Nanobody design against a bacterial GYD domain-containing protein

Target sequence: MATFVMLGKYSQKSIKDISAKRTEKSLELIKKNGGQVISGYALLGEYDLVLILELPSSEQAIKTSVELSKMLGIAFVTAPAVSMEDFDKMMEV

Starting nanobody, numbered sequentially along the chain: QVQLVESGGGSVQAGGSLRLSCAASGSGIDLGSAGWYRQAPGKQRELVAAIGTNGKANYADFVKGRFTISRDNAKNTVYLQMNSLKPEDTAVYYCKARVSKLSDPWRSSPYWGQGTQVTVSS

Predicted structure:
Amino acid sequence: MATFVMLGKYSQKSIKDISAKRTEKSLELIKKNGGQVISGYALLGEYDLVLILELPSSEQAIKTSVELSKMLGIAFVTAPAVSMEDFDKMMEV
Amino acid sequence: QVQLVESGGGSVQAGGSLRLSCAASGSGIDLGSAGWYRQAPGKQRELVAAIGTNGKANYADFVKGRFTISRDNAKNTVYLQMNSLKPEDTAVYYCKARVSKLSDPWRSSPYWGQGTQVTVSS
Repeated sequence: MATFVMLGKYSQKSIKDISAKRTEKSLELIKKNGGQVISGYALLGEYDLVLILELPSSEQAIKTSVELSKMLGIAFVTAPAVSMEDFDKMMEV
Repeated sequence: QVQLVESGGGSVQAGGSLRLSCAASGSGIDLGSAGWYRQAPGKQRELVAAIGTNGKANYADFVKGRFTISRDNAKNTVYLQMNSLKPEDTAVYYCKARVSKLSDPWRSSPYWGQGTQVTVSS
């Protein structure tokens, strides 16, 4: 399992379609791909939301990013991530 | 107040079988990815088996087809069927799982069980 950060921007169309049903469908899609949500936030600024996911591989992260983009009408920028604790361990003196 | 409760550990002779269970306690929760780890005295804790939210399983190389991880989502429970046990399998076995609350589906947290002793005699 690996961690991925997804930064998303709504389109004008996708803002009109925000609903609880889309939340359920998004969570089901992530689960179907073997993943789960670590955390998610709505944002102010250049991006409109951030999702932090746990997924089995980079291939599943690519698949999930594309599928969520298609379903939600949201443009995602996705990057692999490690915790600051793990990063500090990786960078030992 | 989510807890992972392990059961099914004990003593068995080499070649025997044990079935470990890990049940997530609490109402309104969903069990995410889960796994079994083990730690022998003086050794580091190591992954034994993991299972994703889609039911796909992964095993450490030393398992070599002897163990099977499974899940029952209706019971929020993960199992480890351990067959052809060897003295080298003697360890404390820990369940780890990520759990979310149905009321807060955009967050989840990792939990560890208390551990259950498995002892395999020659």

All structures and outcomes here are a model's predictions, and none comes from a laboratory measurement.

1. Problem: Characterise the predicted effect on binding of D to E at position 30, in the binder's CDR1. Solution: Neutral; predicted binding is essentially unaltered. D30 forms a salt bridge with K31 on a target helix, and the longer glutamate keeps it, while binder R98 gains packing against target I38. Either acid seems able to reach the lysine. The starting design remains the running best.

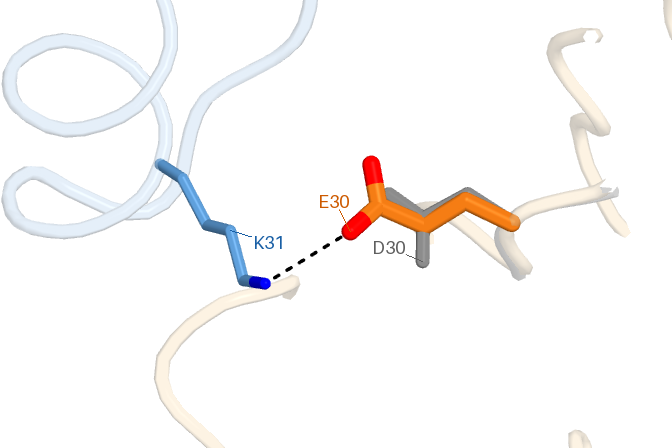
D to E at position 30 beside target K31, with the old side chain gray, the new one orange and target residues blue. In every panel, a dashed line is a polar contact in that particular model; the description keeps to bonds found in a majority of the models.

2. Problem: If D to W at position 30 were made, would you expect a stronger or weaker binder? Solution: Neither; the prediction is comparable to before. Tryptophan gives up the salt bridge and instead lies against target K31 and Q36. Binder T53 gains packing on target G34, and binder S100 a hydrogen bond to target Q36. Either the salt bridge matters little or these contacts make up for it. D30 stays.

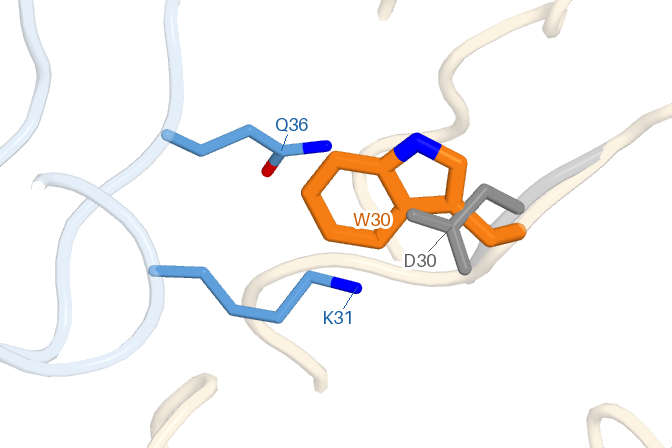
D to W at position 30, with target K31 and Q36.

3. Problem: Set R to H at position 98, in CDR3, against the running best: which is predicted to bind more strongly? Solution: The running best. R98 rests on target Q36 and forms a salt bridge with target E54. Histidine keeps only the Q36 contact, and binder S33 also loses its hydrogen bond to E54. The short, mostly uncharged ring is probably a poor substitute for arginine's long reach and guanidinium group. R98 stays.

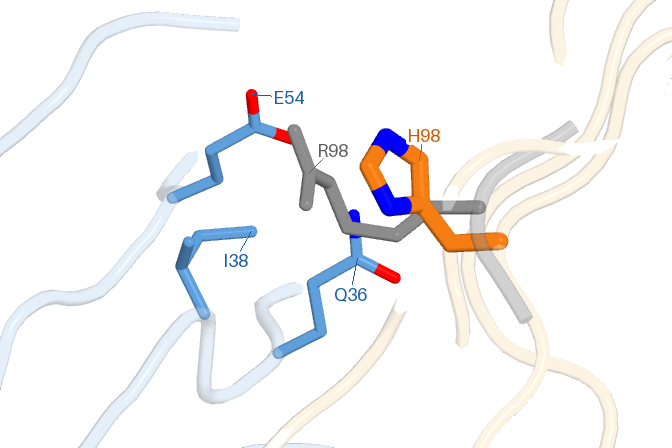
R to H at position 98, with target Q36, I38 and E54.

4. Problem: Relative to the running best, is the mutant with S to W at position 108, in CDR3, a tighter or looser binder in the model? Solution: Much looser. S108 lies along a target strand, hydrogen bonding to the backbone of V37 and pairing its own backbone with that of I38. With tryptophan, the model cannot place the binder reliably. A bulky ring likely has no room where the chains run so close. The change is dropped.

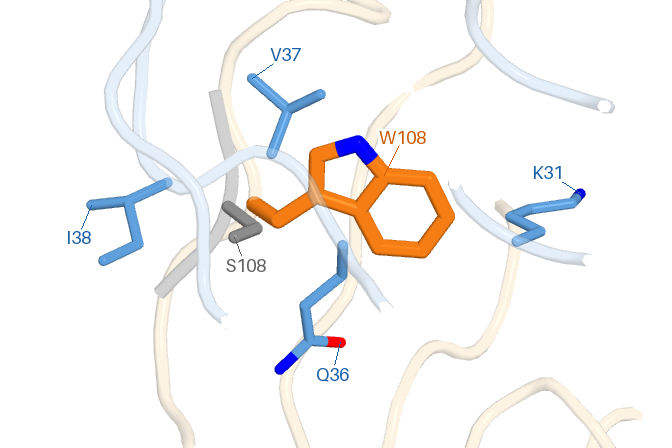
S to W at position 108, with target K31, Q36, V37 and I38.

5. Problem: Would T to I at position 53, in CDR2, be expected to raise or lower binding? Solution: Lower it, most likely. T53 packs against target K31 and hydrogen bonds to the backbone of target K31 and G35. Isoleucine keeps the packing but has no hydroxyl, and the hydrogen bonds disappear. This spot, where the target helix gives way to a loop, appears to need a polar partner. T53 stays.

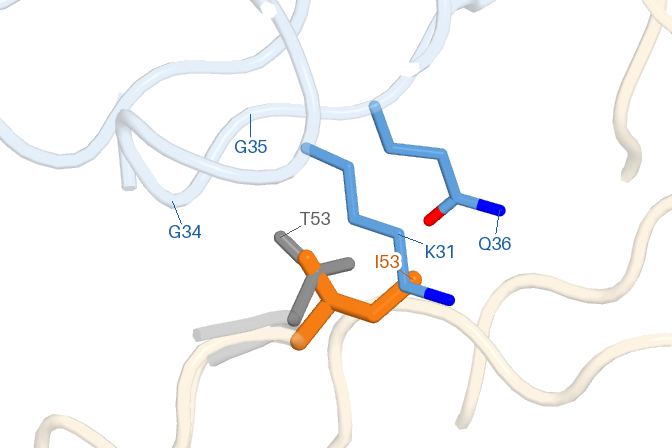
T to I at position 53, with target K31, G34, G35 and Q36.

6. Problem: Characterise the predicted effect on binding of G to L at position 52, in CDR2. Solution: Favourable; predicted binding improves. Glycine has no lasting contact with the target, whereas leucine reaches the target loop residues M1, G34 and P56. Covering this largely nonpolar patch seems to outweigh the loss of the hydrogen bond from binder S33 to target E54. This mutant becomes the running best.

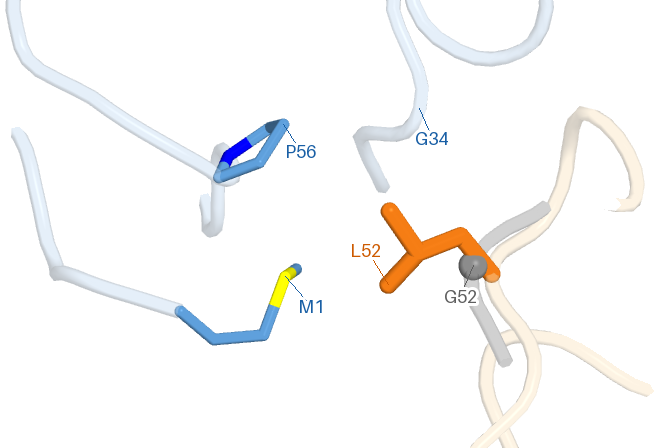
G to L at position 52, with target M1, G34 and P56.

7. Problem: If R to Y at position 98 were made, would you expect a stronger or weaker binder? Solution: Weaker, by prediction. Tyrosine keeps the contact with target Q36 and adds packing on target I38, but meets target E54 with a neutral hydrogen bond in place of the salt bridge. The extra packing apparently cannot replace what arginine offers the carboxylate. R98 stays.

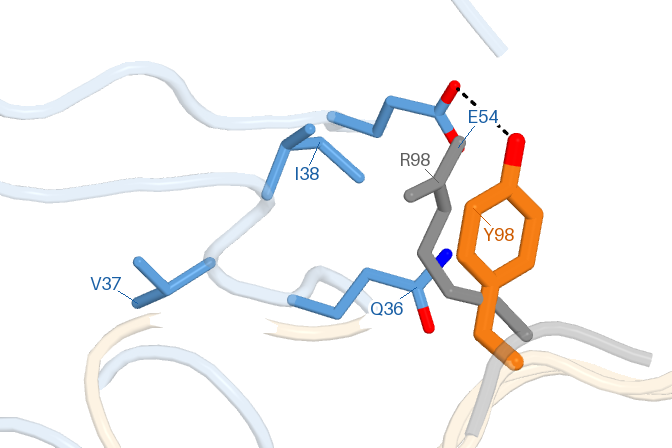
R to Y at position 98, with target Q36, V37, I38 and E54.

8. Problem: Set K to E at position 56, in CDR2, against the running best: which is predicted to bind more strongly? Solution: Neither; they look equivalent. Neither side chain stays in touch with the target, which probably explains why even reversing the charge makes little difference. The binder keeps K56.

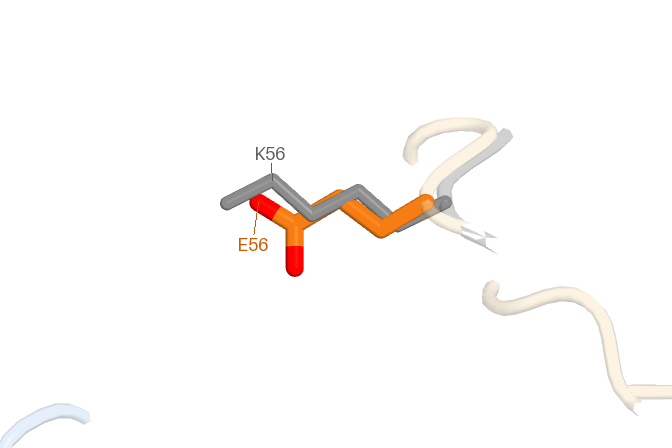
K to E at position 56, with no target residue near enough to be drawn.

9. Problem: Is the mutant with R to K at position 98 predicted to be a tighter or looser binder than the running best? Solution: Looser. Lysine preserves the salt bridge with target E54 and the packing on Q36, and adds packing on I38; binder R107 also gains a hydrogen bond to target Y41. These contacts do not explain the decline. Since histidine and tyrosine also fall short, arginine's flat guanidinium group may matter beyond its charge. R98 stays.

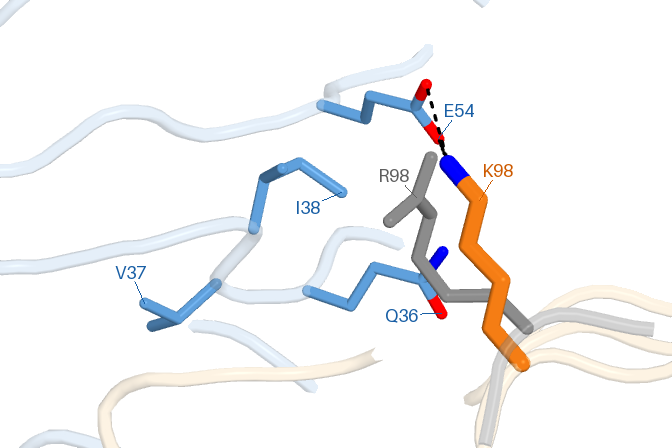
R to K at position 98, with target Q36, V37, I38 and E54.

10. Problem: Would W to V at position 106, in CDR3, be expected to raise or lower binding? Solution: Lower it, most likely. W106 bridges target helix residues T23 and L27 and strand residues V37 and L51. Valine keeps the backbone hydrogen bond with target G40 but loses all that packing, presumably because it is too small to fill the space. A new hydrogen bond from binder R107 to target Y41 does not make up the difference. W106 stays.

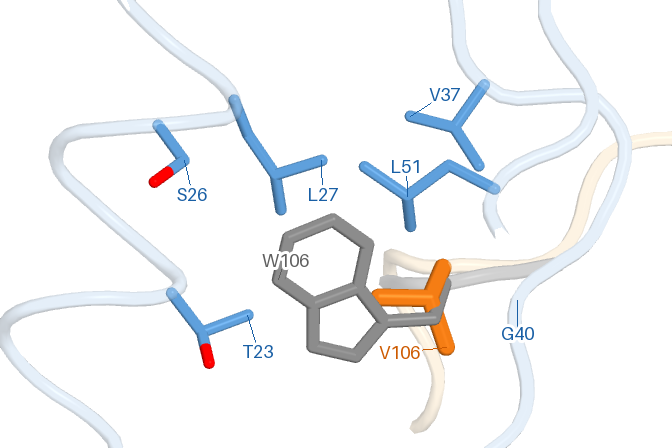
W to V at position 106, with target T23, S26, L27, V37, G40 and L51.

11. Problem: Characterise the predicted effect on binding of N to R at position 54, in CDR2. Solution: Strongly unfavourable; predicted binding suffers greatly. In the running best, N54 hydrogen bonds to the backbone of target K32 and packs on target K32 and G34. Arginine still touches K32 and gains a salt bridge with target E28, but loses the other contacts. Binder T53 also loses its hydrogen bonds to target K31 and G35, suggesting that the long side chain unseats the loop. N54 stays.

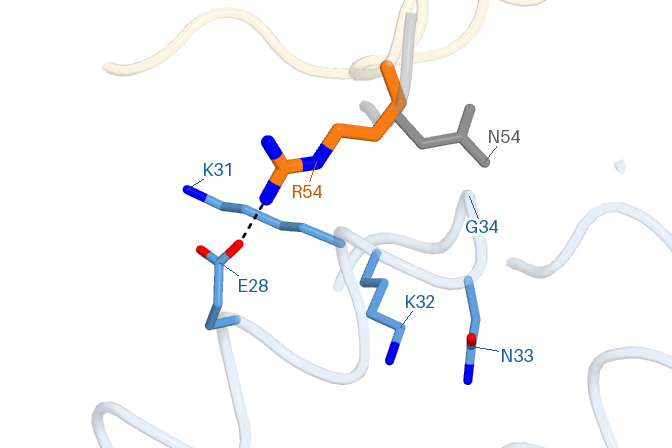
N to R at position 54, with target E28, K31, K32, N33 and G34.

12. Problem: If N to T at position 54 were made, would you expect a stronger or weaker binder? Solution: Weaker, in the model. Threonine only grazes target K31, K32 and G34, and lacks asparagine's hydrogen bond to the K32 backbone. Binder L52 loses contact with target G34, and binder T53 its hydrogen bond to target G35. Asparagine's length and amide seem to suit the helix end and steady its CDR2 neighbours. N54 stays.

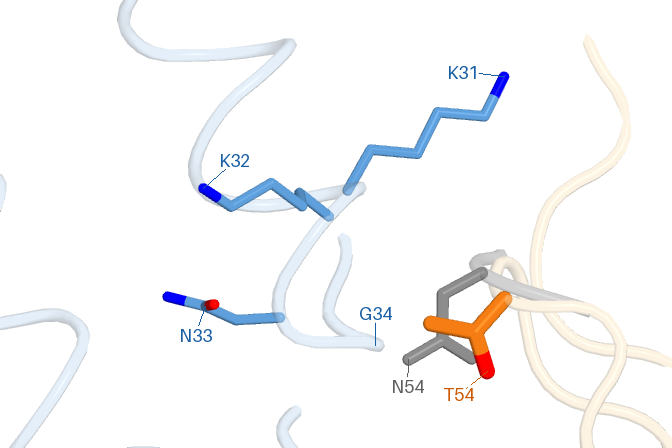
N to T at position 54, with target K31, K32, N33 and G34.

13. Problem: Set S to P at position 33, in CDR1, against the running best: which is predicted to bind more strongly? Solution: The running best. S33 hydrogen bonds to target Q36 through its backbone and side chain. Proline, with neither a backbone NH nor a hydroxyl, only packs on target M1 and Q36. Binder S108 gains packing on Q36, but binder R98 loses its salt bridge with target E54. The lost polar contacts probably outweigh the new packing. S33 stays.

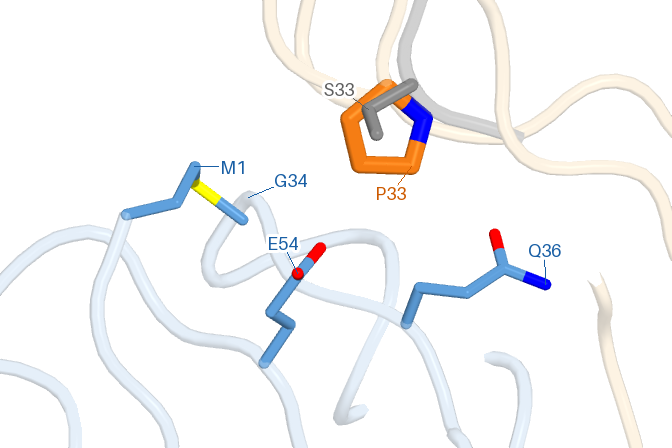
S to P at position 33, with target M1, G34, Q36 and E54.

14. Problem: Is the mutant with G to L at position 32, in CDR1, predicted to be a tighter or looser binder than the running best? Solution: Tighter. Glycine hardly reaches target Q36, while leucine settles against it. Binder R98 gains packing on target I38, although binder L52 loses contact with target G34. Leucine plausibly fills a gap beside Q36 without disturbing the nearby polar contacts. This mutant, carrying L32 and L52, becomes the running best.

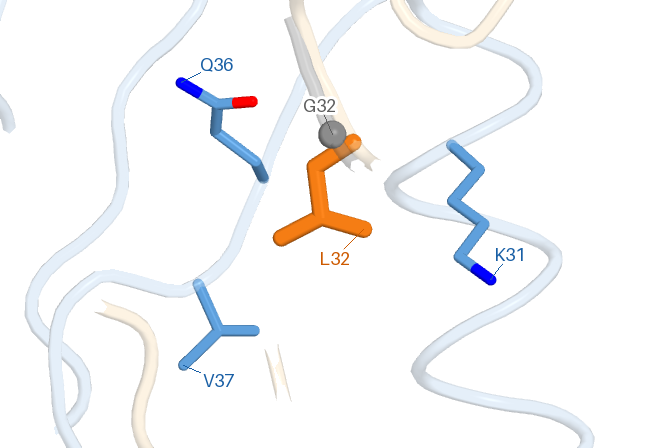
G to L at position 32, with target K31, Q36 and V37.

15. Problem: Would L to I at position 32 be expected to raise or lower binding? Solution: Lower it sharply, most likely. Isoleucine still packs on target Q36, but binder S33 loses its backbone hydrogen bond to that residue. Binder N54 also loses its packing on target K32, and binder R98 its salt bridge with target E54. Isoleucine branches closer to the backbone than leucine, which may distort CDR1 and shift the binder. L32 stays.

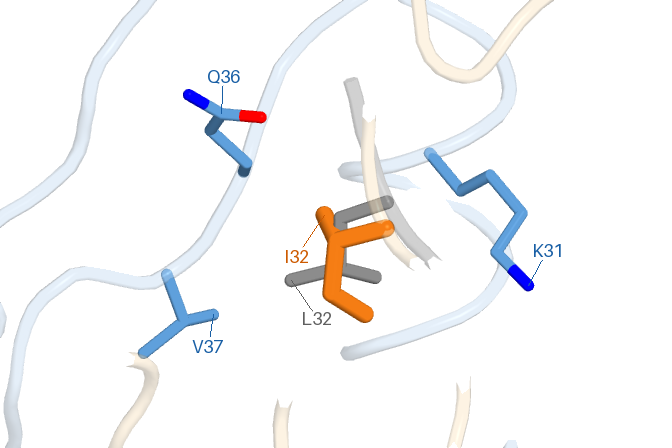
L to I at position 32, with target K31, Q36 and V37.

16. Problem: Characterise the predicted effect on binding of S to L at position 108. Solution: Strongly unfavourable; predicted binding falls steeply. Serine's hydrogen bonds with target V37 and I38 give way to a complex with no dependable arrangement. Leucine is smaller than tryptophan, yet apparently still too large to sit against the strand. S108 stays.

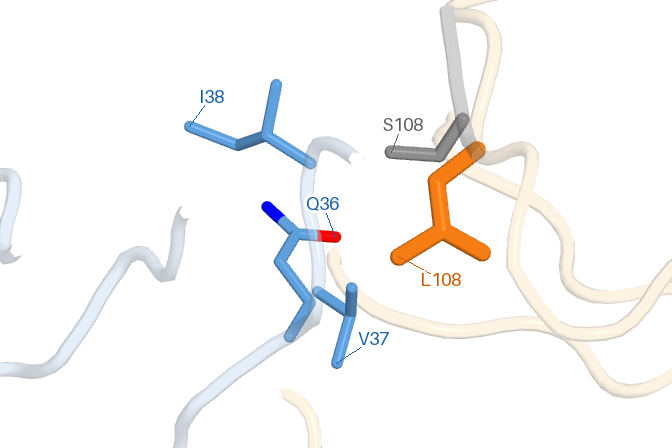
S to L at position 108, with target Q36, V37 and I38.

17. Problem: If S to R at position 108 were made, would you expect a stronger or weaker binder? Solution: Far weaker, by prediction. Where serine holds the backbone of target V37 and I38, arginine leaves the binder's placement unresolved. A flexible, polar side chain fares as poorly as the hydrophobic ones, which points to size as the shared obstacle. S108 stays.

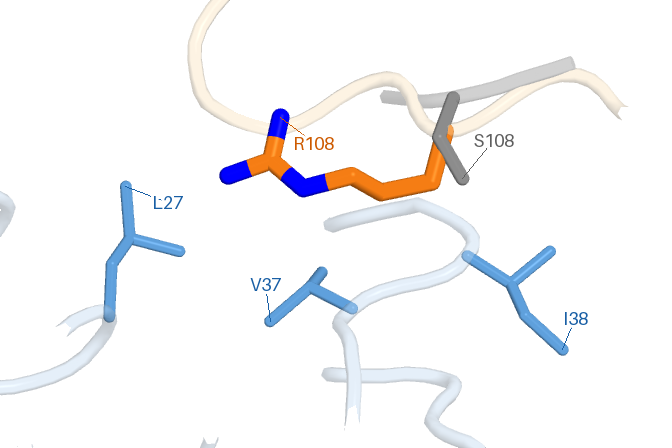
S to R at position 108, with target L27, V37 and I38.

18. Problem: Set D to E at position 30 against the running best, which now carries L32 and L52: which is predicted to bind more strongly? Solution: Neither; they look equivalent. Glutamate keeps the salt bridge with target K31 and now also packs against that lysine, without a clear gain. The position appears tolerant in this setting too. D30 stays.

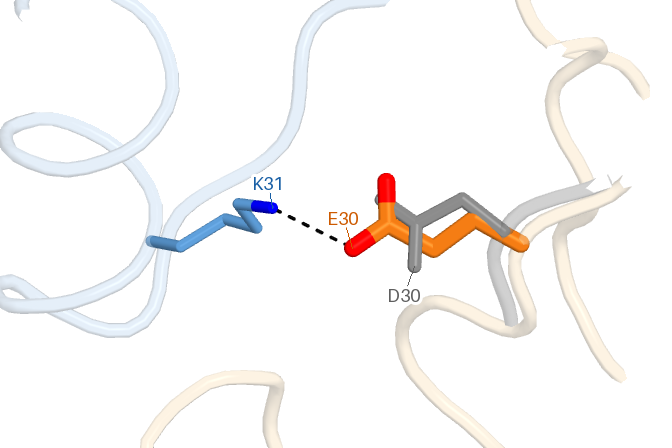
D to E at position 30, with target K31.

19. Problem: Is the mutant with S to A at position 108 predicted to be a tighter or looser binder than the running best? Solution: Looser. Alanine pairs its backbone with target V37 and I38, and binder R98 gains packing on target E54, but serine's side-chain hydrogen bond to V37 is gone. The decline is milder than with the large residues, suggesting that small size permits the fit and the hydroxyl strengthens it. S108 stays.

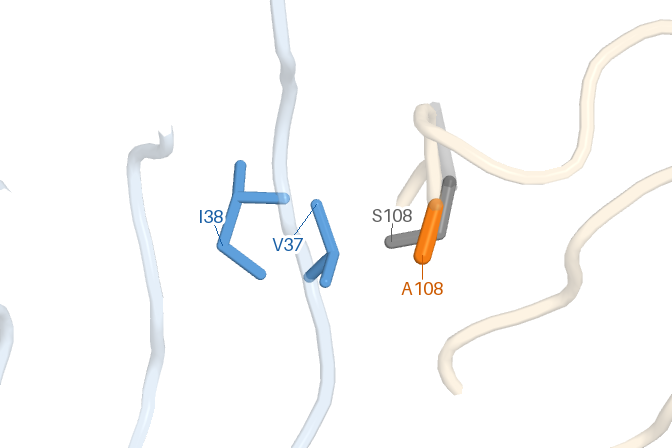
S to A at position 108, with target V37 and I38.

The best design overall combines G to L at position 52 with G to L at position 32. It is predicted to bind far better than the start, and its modelled interface is moderately confident.

Final sequence: QVQLVESGGGSVQAGGSLRLSCAASGSGIDLLSAGWYRQAPGKQRELVAAILTNGKANYADFVKGRFTISRDNAKNTVYLQMNSLKPEDTAVYYCKARVSKLSDPWRSSPYWGQGTQVTVSS

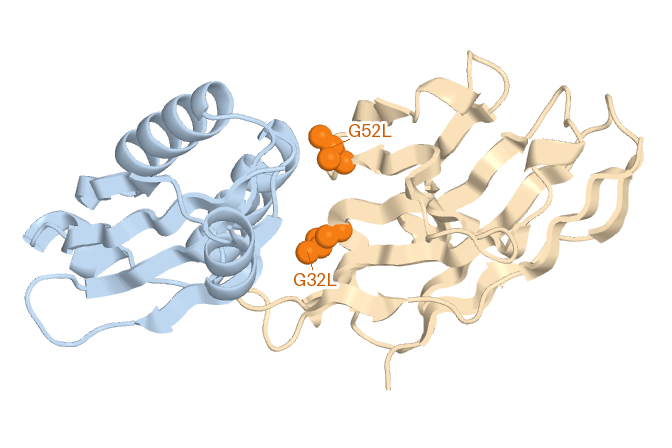
The whole final complex, with the target pale blue, the binder pale orange and the side chains that differ from the start as orange spheres.

What does this target want from a binder? The predictions favor a CDR3 that lies close along the target strand from Q36 to G40. They favor a small hydroxyl-bearing serine at binder position 108, a large tryptophan at 106 between target helix and strands, and arginine at 98 facing target E54. In CDR2, they favor T53 and N54 as compact polar residues at the end of the target helix, with leucine at 52 covering target M1 and P56. In CDR1, they favor leucine at 32 to pack on target Q36 and serine at 33 to hydrogen bond with it. Binder positions 30 and 56 tolerate the changes tried.

The predictions argue most strongly against bulk at binder position 108, arginine at 54 and isoleucine at 32. They also disfavor shrinking W106, replacing R98 even with lysine, threonine at 54, and giving up the hydrogen bonds of S33, T53 or S108. The predicted gains come from adding leucine where glycine makes little or no contact, while the main polar contacts stay in place.